# Reading mutations in a nanobody against a copper(I)-binding protein

The target, a copper(I)-binding protein from Pseudoalteromonas: MKFIALCLTFFIFNINSALAHTLIIDAQVRAFIPGTSSSVAYFTLENDTKDMRTLVGAEIKGVGRVEIHQHEFIDGMMKMSQLTMLDIAPFSQIKFRPGGLHLMLFEPTKLIKAGETTILKLHFFKGESISIQANIVKLGQE

The starting binder, a nanobody of 114 residues: QVQLVETGGGLVQPGGSLRLSCTASGFTLGSRMMTWYRQAPGKQRELVAVISRIGGDTNYTDSVRGRFTISRDNTKNMVYLQMNSLKPEDTAVYYCNVRFDDSWGQGTQVTVSS

Co-folded model of the target and the binder:
Amino acid sequence: MKFIALCLTFFIFNINSALAHTLIIDAQVRAFIPGTSSSVAYFTLENDTKDMRTLVGAEIKGVGRVEIHQHEFIDGMMKMSQLTMLDIAPFSQIKFRPGGLHLMLFEPTKLIKAGETTILKLHFFKGESISIQANIVKLGQE
Amino acid sequence: QVQLVETGGGLVQPGGSLRLSCTASGFTLGSRMMTWYRQAPGKQRELVAVISRIGGDTNYTDSVRGRFTISRDNTKNMVYLQMNSLKPEDTAVYYCNVRFDDSWGQGTQVTVSS
């Protein structure tokens, strides 16, 4: 009887935290403004590896279509273009923020309500994917 | 505010070794990618070495590759730079920092001279 209890006490639970090779930091999804058909999401990507990573797609639960876009000044004009891929150099960080890189969100399939959360999923070259919980925020977030 | 303290610098002869230490307070180092930089008089600060959050990946500037080793002990909230086969061109103030942060500590002076 005593020896069975001793075997159970030897069970050491080792949990390795941070197994992700790329981190999504401070992810925020802007709620859709009533009467509009699009919204945006922002976050920071950090490549915590010695290898280049290539972002090729994104999904947000409750959103029908998600595209990677950037704003650039070209000849004194703000231009927005869709990217099919985005490279993140080794040990580097890329910020998605107003006036720069962002996710464009189209065709919500359910109410995207400020104060709640959703799931942001990013797809990388060679089929890798990472997911995190993202906060849904109101208009006016910086 | 992040506070980083570098120690372990000193005067050493060419071919010698030093081990630099970086202690952090006000945050957990294991949540962040860490770097060593150096700045010689009259020059810009340059990257020396980088280490991933859990220490699985590292990289170095070419002039120190094979001579310097960055490491970390997240249980002690510490980052290290082992410097071997030191050369006069390694003379500088050495700083540790969180990758992509622009706040700097005092640094630690390393002088390699005969």

The site spans target strand residues L23, I25, E46, N47, F91, S92 and Q93 and loop residues H21, D48, T49 and K50. Numbering runs sequentially along each chain, without an antibody scheme, and all mutations are in the binder. Every structure and binding change here is computed, and none has been checked by experiment.

## G56D and T58V

In CDR2, G56 has no stable target contact, and T58 grazes target F91. Imagine a binder differing from the start only by G56D and T58V. How would its predicted affinity compare?

Prediction: Higher, so this variant becomes the working design. D56 hydrogen-bonds to target H21, while V58 brushes target K50 and F91. The new bond may explain the gain, but neither mutation is tested alone.

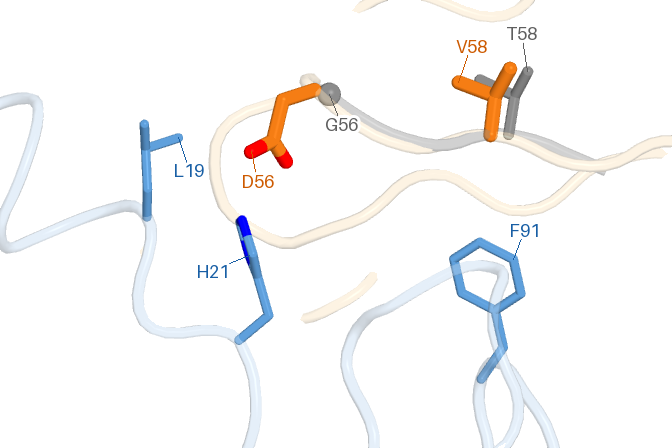
G56D and T58V with target L19, H21 and F91, showing old side chains in gray, new ones in orange and target residues in blue. These views use one predicted model apiece and draw its polar contacts as dashes; the description keeps to bonds found in a majority of the models.

## I51Y and S52G

Also in CDR2, I51 skims target F91, and S52 rests against target D48. What happens to predicted binding in the I51Y, S52G variant?

Prediction: It likely drops sharply, and both mutations are discarded. No reliable bound structure emerges. Tyrosine's bulk or glycine's flexibility could disturb the loop, but the pair cannot be separated here.

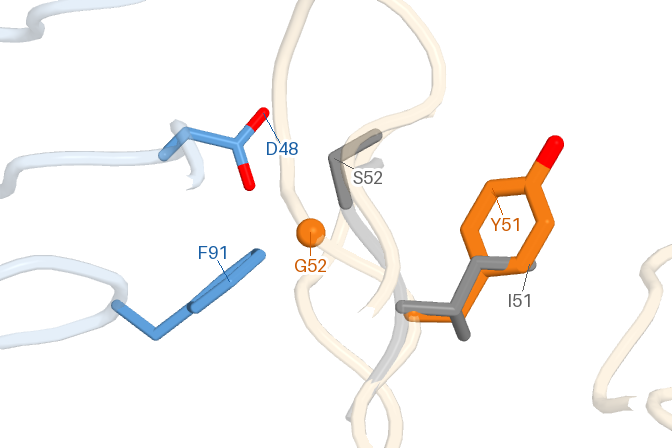
I51Y and S52G, overlaid on the earlier pose, with target D48 and F91.

## V50F

CDR2 residue V50 lies against the ring of target F91. On predicted binding, what is the call on V50F: keep, cut or indifferent?

Prediction: Cut; modelled binding is far worse. The binder's placement becomes uncertain. Both side chains are hydrophobic, so phenylalanine may simply be too large for the space valine fills.

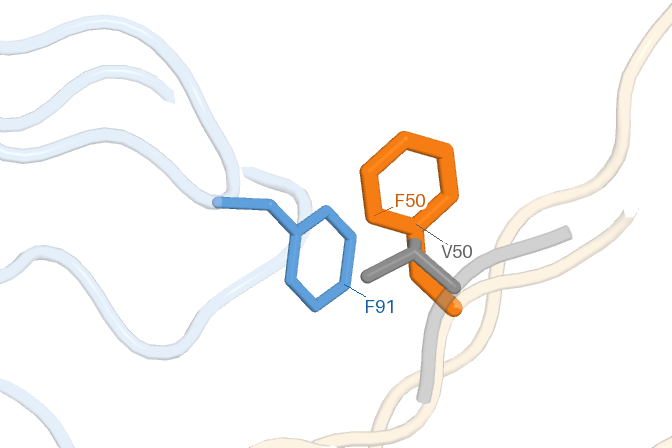
V50F with target F91.

## N59Y

N59, at the end of CDR2, also contacts target F91. Is the N59Y variant expected to bind more tightly or more loosely than the working design?

Prediction: More tightly, and N59Y is carried forward. Y59 keeps the same partner. An aromatic ring probably covers the nonpolar face of F91 better than a small, polar amide does.

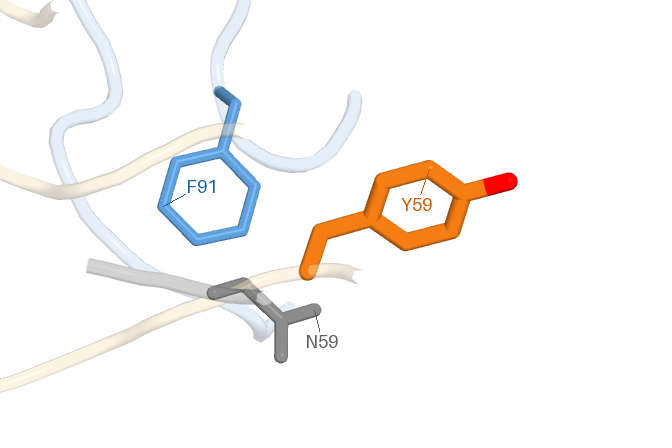
N59Y with target F91.

## F100R

In CDR3, F100 lies across target E46, S92 and Q93. How would you characterise the predicted outcome of F100R?

Prediction: Severely impaired binding, so F100 stays. The model finds no dependable arrangement for the complex. Although target E46 offers an opposite charge, flexible arginine apparently cannot replace a flat ring against these strands.

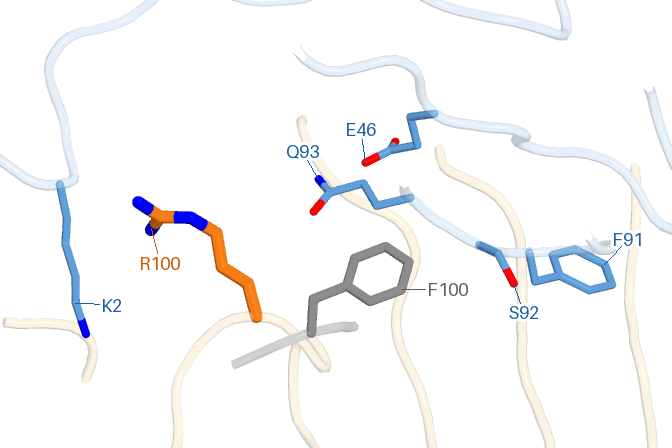
F100R, overlaid on the earlier pose, with target E46, F91, S92 and Q93.

## S52F

Binder S52 sits against target D48. If only S52F is introduced, how does predicted affinity compare with the working design's?

Prediction: Much lower, and serine is retained. The variant has no convincing docked position. A large nonpolar ring would plausibly crowd D48 and shield its charge from water.

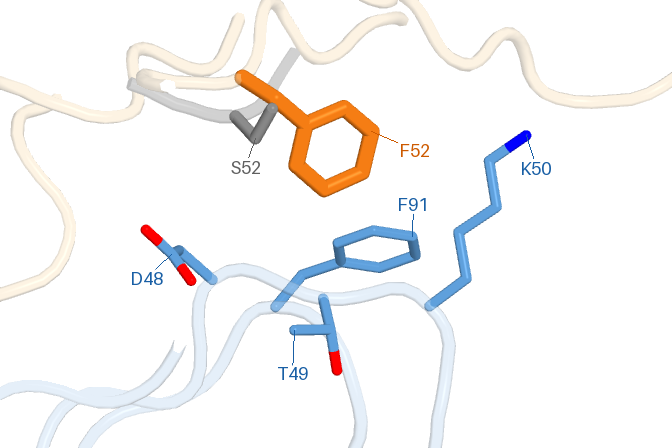
S52F with target D48, T49, K50 and F91.

## I54Q

CDR2 residue I54 makes only glancing contact with target L19. What does I54Q do to modelled binding?

Prediction: It likely goes up, and I54Q joins the working design. Q54 has no lasting target contact, so the contacts do not explain the gain. A polar side chain may just suit a largely exposed position.

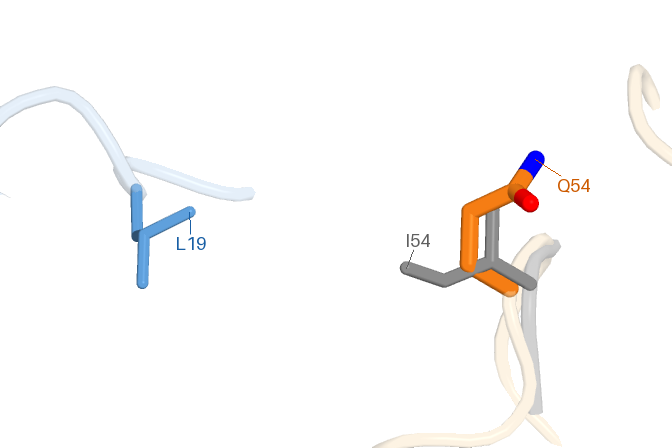
I54Q with target L19.

## F100S

In the current working design, F100 rests on target S92 and Q93. Going by predicted binding, is F100S one to keep, cut or shrug at?

Prediction: Cut; computed binding worsens greatly. The complex cannot be modelled with confidence. Serine could hydrogen-bond to these polar residues in principle, but it probably gives up too much packing surface.

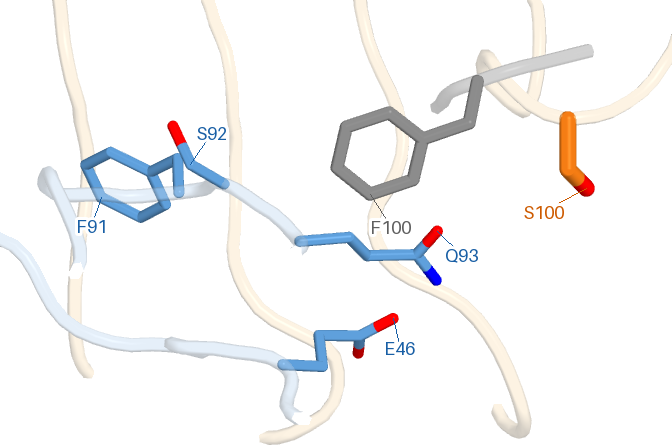
F100S, overlaid on the earlier pose, with target E46, F91, S92 and Q93.

## M33R and D56Y

CDR1 residue M33 touches target E46, D48 and F91, while D56 hydrogen-bonds to and leans on target H21. Is the M33R, D56Y variant predicted to hold the target more tightly or more loosely?

Prediction: Far more loosely, and neither mutation is kept. No trustworthy binding geometry is found. Arginine may put charge where methionine meets F91, or tyrosine may break the bond to H21; either or both could be responsible.

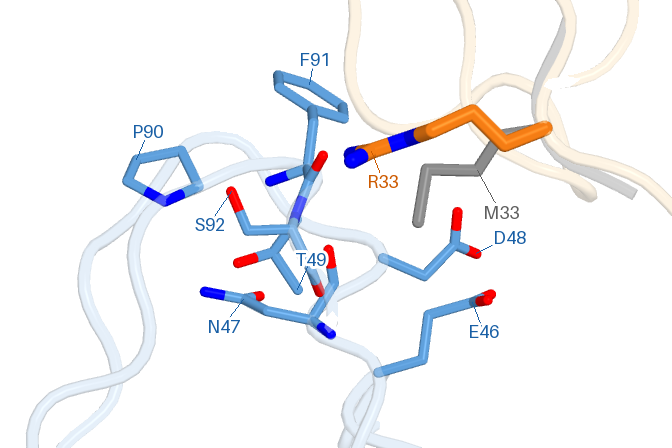
M33R, overlaid on the earlier pose, with target E46, D48 and F91.

## S52R and R53G

S52 adjoins target D48. Its CDR2 neighbour R53 contacts target L23 and D48, forms a salt bridge with target E46 and makes a backbone hydrogen bond to D48. What outcome is expected from S52R with R53G?

Prediction: Badly impaired binding, leaving the working design as it is. The binding mode is unresolved. Shifting arginine back one position may both crowd D48 and forfeit the salt bridge, though these effects are not isolated.

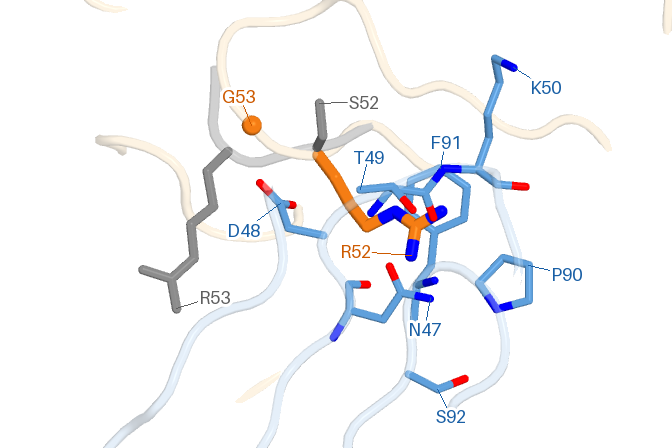
S52R and R53G, overlaid on the earlier pose, with target N47, D48, T49 and F91.

## F100L

Binder F100 covers target S92 and Q93. Picture the working design with F100L alone. How would its computed affinity compare?

Prediction: Far lower, so the mutation is dropped. The binder again lacks a well-defined position. Hydrophobicity alone seems insufficient: like arginine and serine, leucine lacks phenylalanine's broad aromatic face.

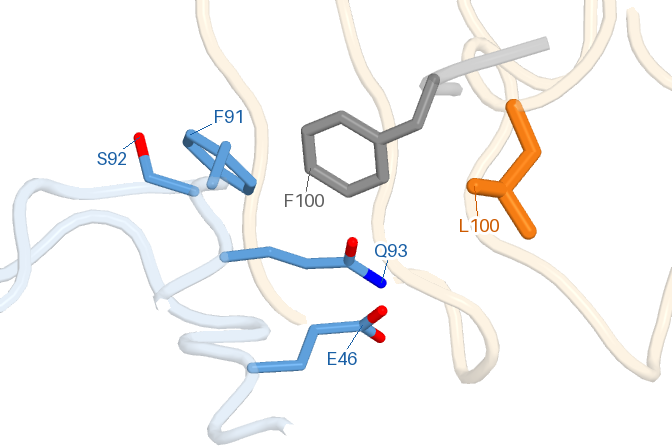
F100L, overlaid on the earlier pose, with target E46, F91, S92 and Q93.

## S52V and F100M

S52 meets target D48, and F100 meets target S92 and Q93. What happens to predicted binding with S52V and F100M together?

Prediction: It likely falls steeply, and both are set aside. No credible complex results. Losing the ring fits the other results at position 100, but branched, nonpolar valine could also sit poorly beside D48.

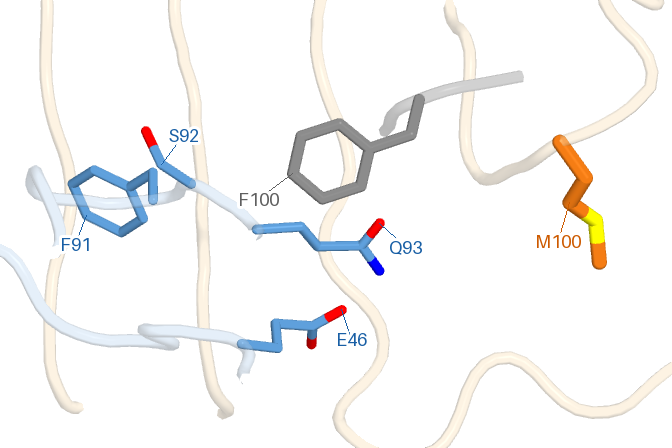
F100M, overlaid on the earlier pose, with target E46, F91, S92 and Q93.

## D56E

Binder D56 rests against target H21 and hydrogen-bonds to it. What is the predicted call on D56E: keep, cut or indifferent?

Prediction: Indifferent; modelled binding is about flat, and D56 stays. E56 preserves both interactions with H21. The carboxylate presumably reaches the histidine from either length of side chain.

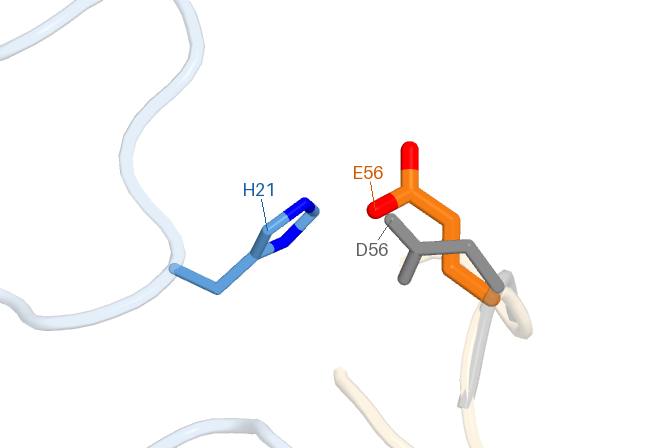
D56E with target H21.

## R53Y

Binder R53 pairs its charge with target E46, touches target L23 and D48, and makes a backbone hydrogen bond to D48. Is R53Y expected to tighten or loosen binding?

Prediction: It loosens modelled binding greatly, so R53 remains. Y53 keeps the backbone bond and packing with D48, but the salt bridge and L23 contact disappear. This acidic patch probably needs arginine's charge and reach.

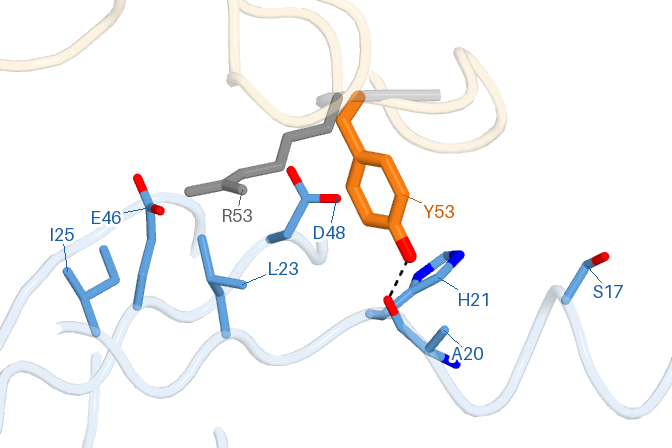
R53Y with target L23, E46 and D48.

## S52Y

The small side chain of S52 abuts target D48. How would you describe the computed outcome of S52Y?

Prediction: Heavily impaired binding, and the mutation is rejected. The model cannot settle on a bound structure. Tyrosine offers a hydroxyl, as serine does, yet fares as poorly as phenylalanine, which suggests that bulk is the problem.

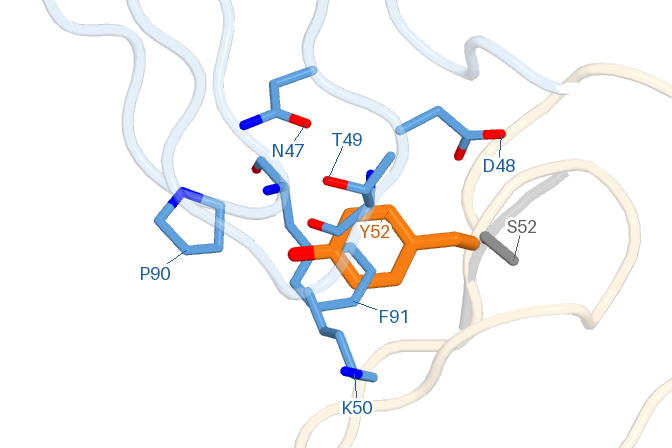
S52Y, overlaid on the earlier pose, with target D48, T49, K50 and F91.

## S52G and D56E

S52 lies against target D48, and D56 bonds to target H21. Suppose a variant differs only by S52G and D56E. How would its predicted affinity compare?

Prediction: Much lower, and the working design stands. G52 only grazes target D48 and F91, and E56 loses its hold on H21, although binder R53 gains a salt bridge with D48. Since D56E alone changes little, S52G is the likelier cause, perhaps by letting the loop shift.

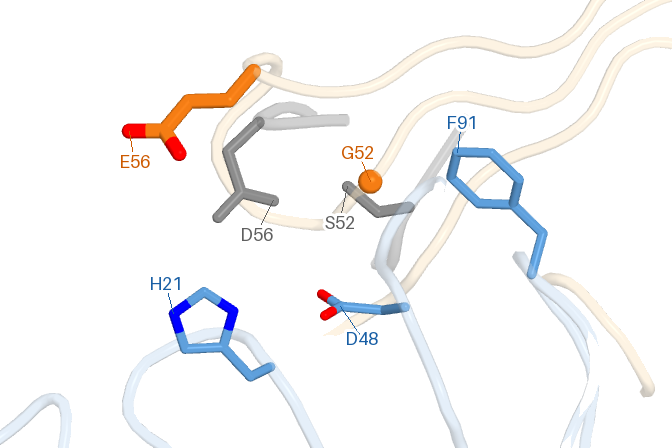
S52G and D56E with target H21, D48 and F91.

## The final design

The best design overall carries I54Q, G56D, T58V and N59Y. It is predicted to bind far better than the start, with a confidently modelled interface.

Its sequence: QVQLVETGGGLVQPGGSLRLSCTASGFTLGSRMMTWYRQAPGKQRELVAVISRQGDDVYYTDSVRGRFTISRDNTKNMVYLQMNSLKPEDTAVYYCNVRFDDSWGQGTQVTVSS

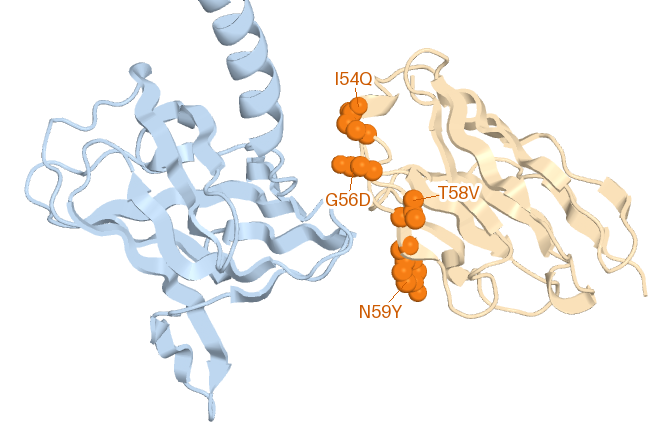
The final complex, with the target pale blue, the binder pale orange and side chains that differ from the start as orange spheres.

## What this target wants

The predictions favor surrounding target F91 with binder M33, a compact hydrophobic V50 and an aromatic Y59. Binder D57 and R99 also touch F91 and hydrogen-bond to the backbones of target K50 and F91 respectively, though neither is varied. Over target S92 and Q93, the predictions favor phenylalanine at position 100.

At target E46 and D48, they favor a small serine at binder position 52 beside a long, positive arginine at 53. Target H21 appears to suit either acidic side chain at 56, and polar glutamine is preferred to isoleucine at the peripheral position 54.

The changes to avoid, on these predictions, are large rings at 50 or 52, probably glycine at 52, loss of the arginine at 53 and nonaromatic replacements at 100.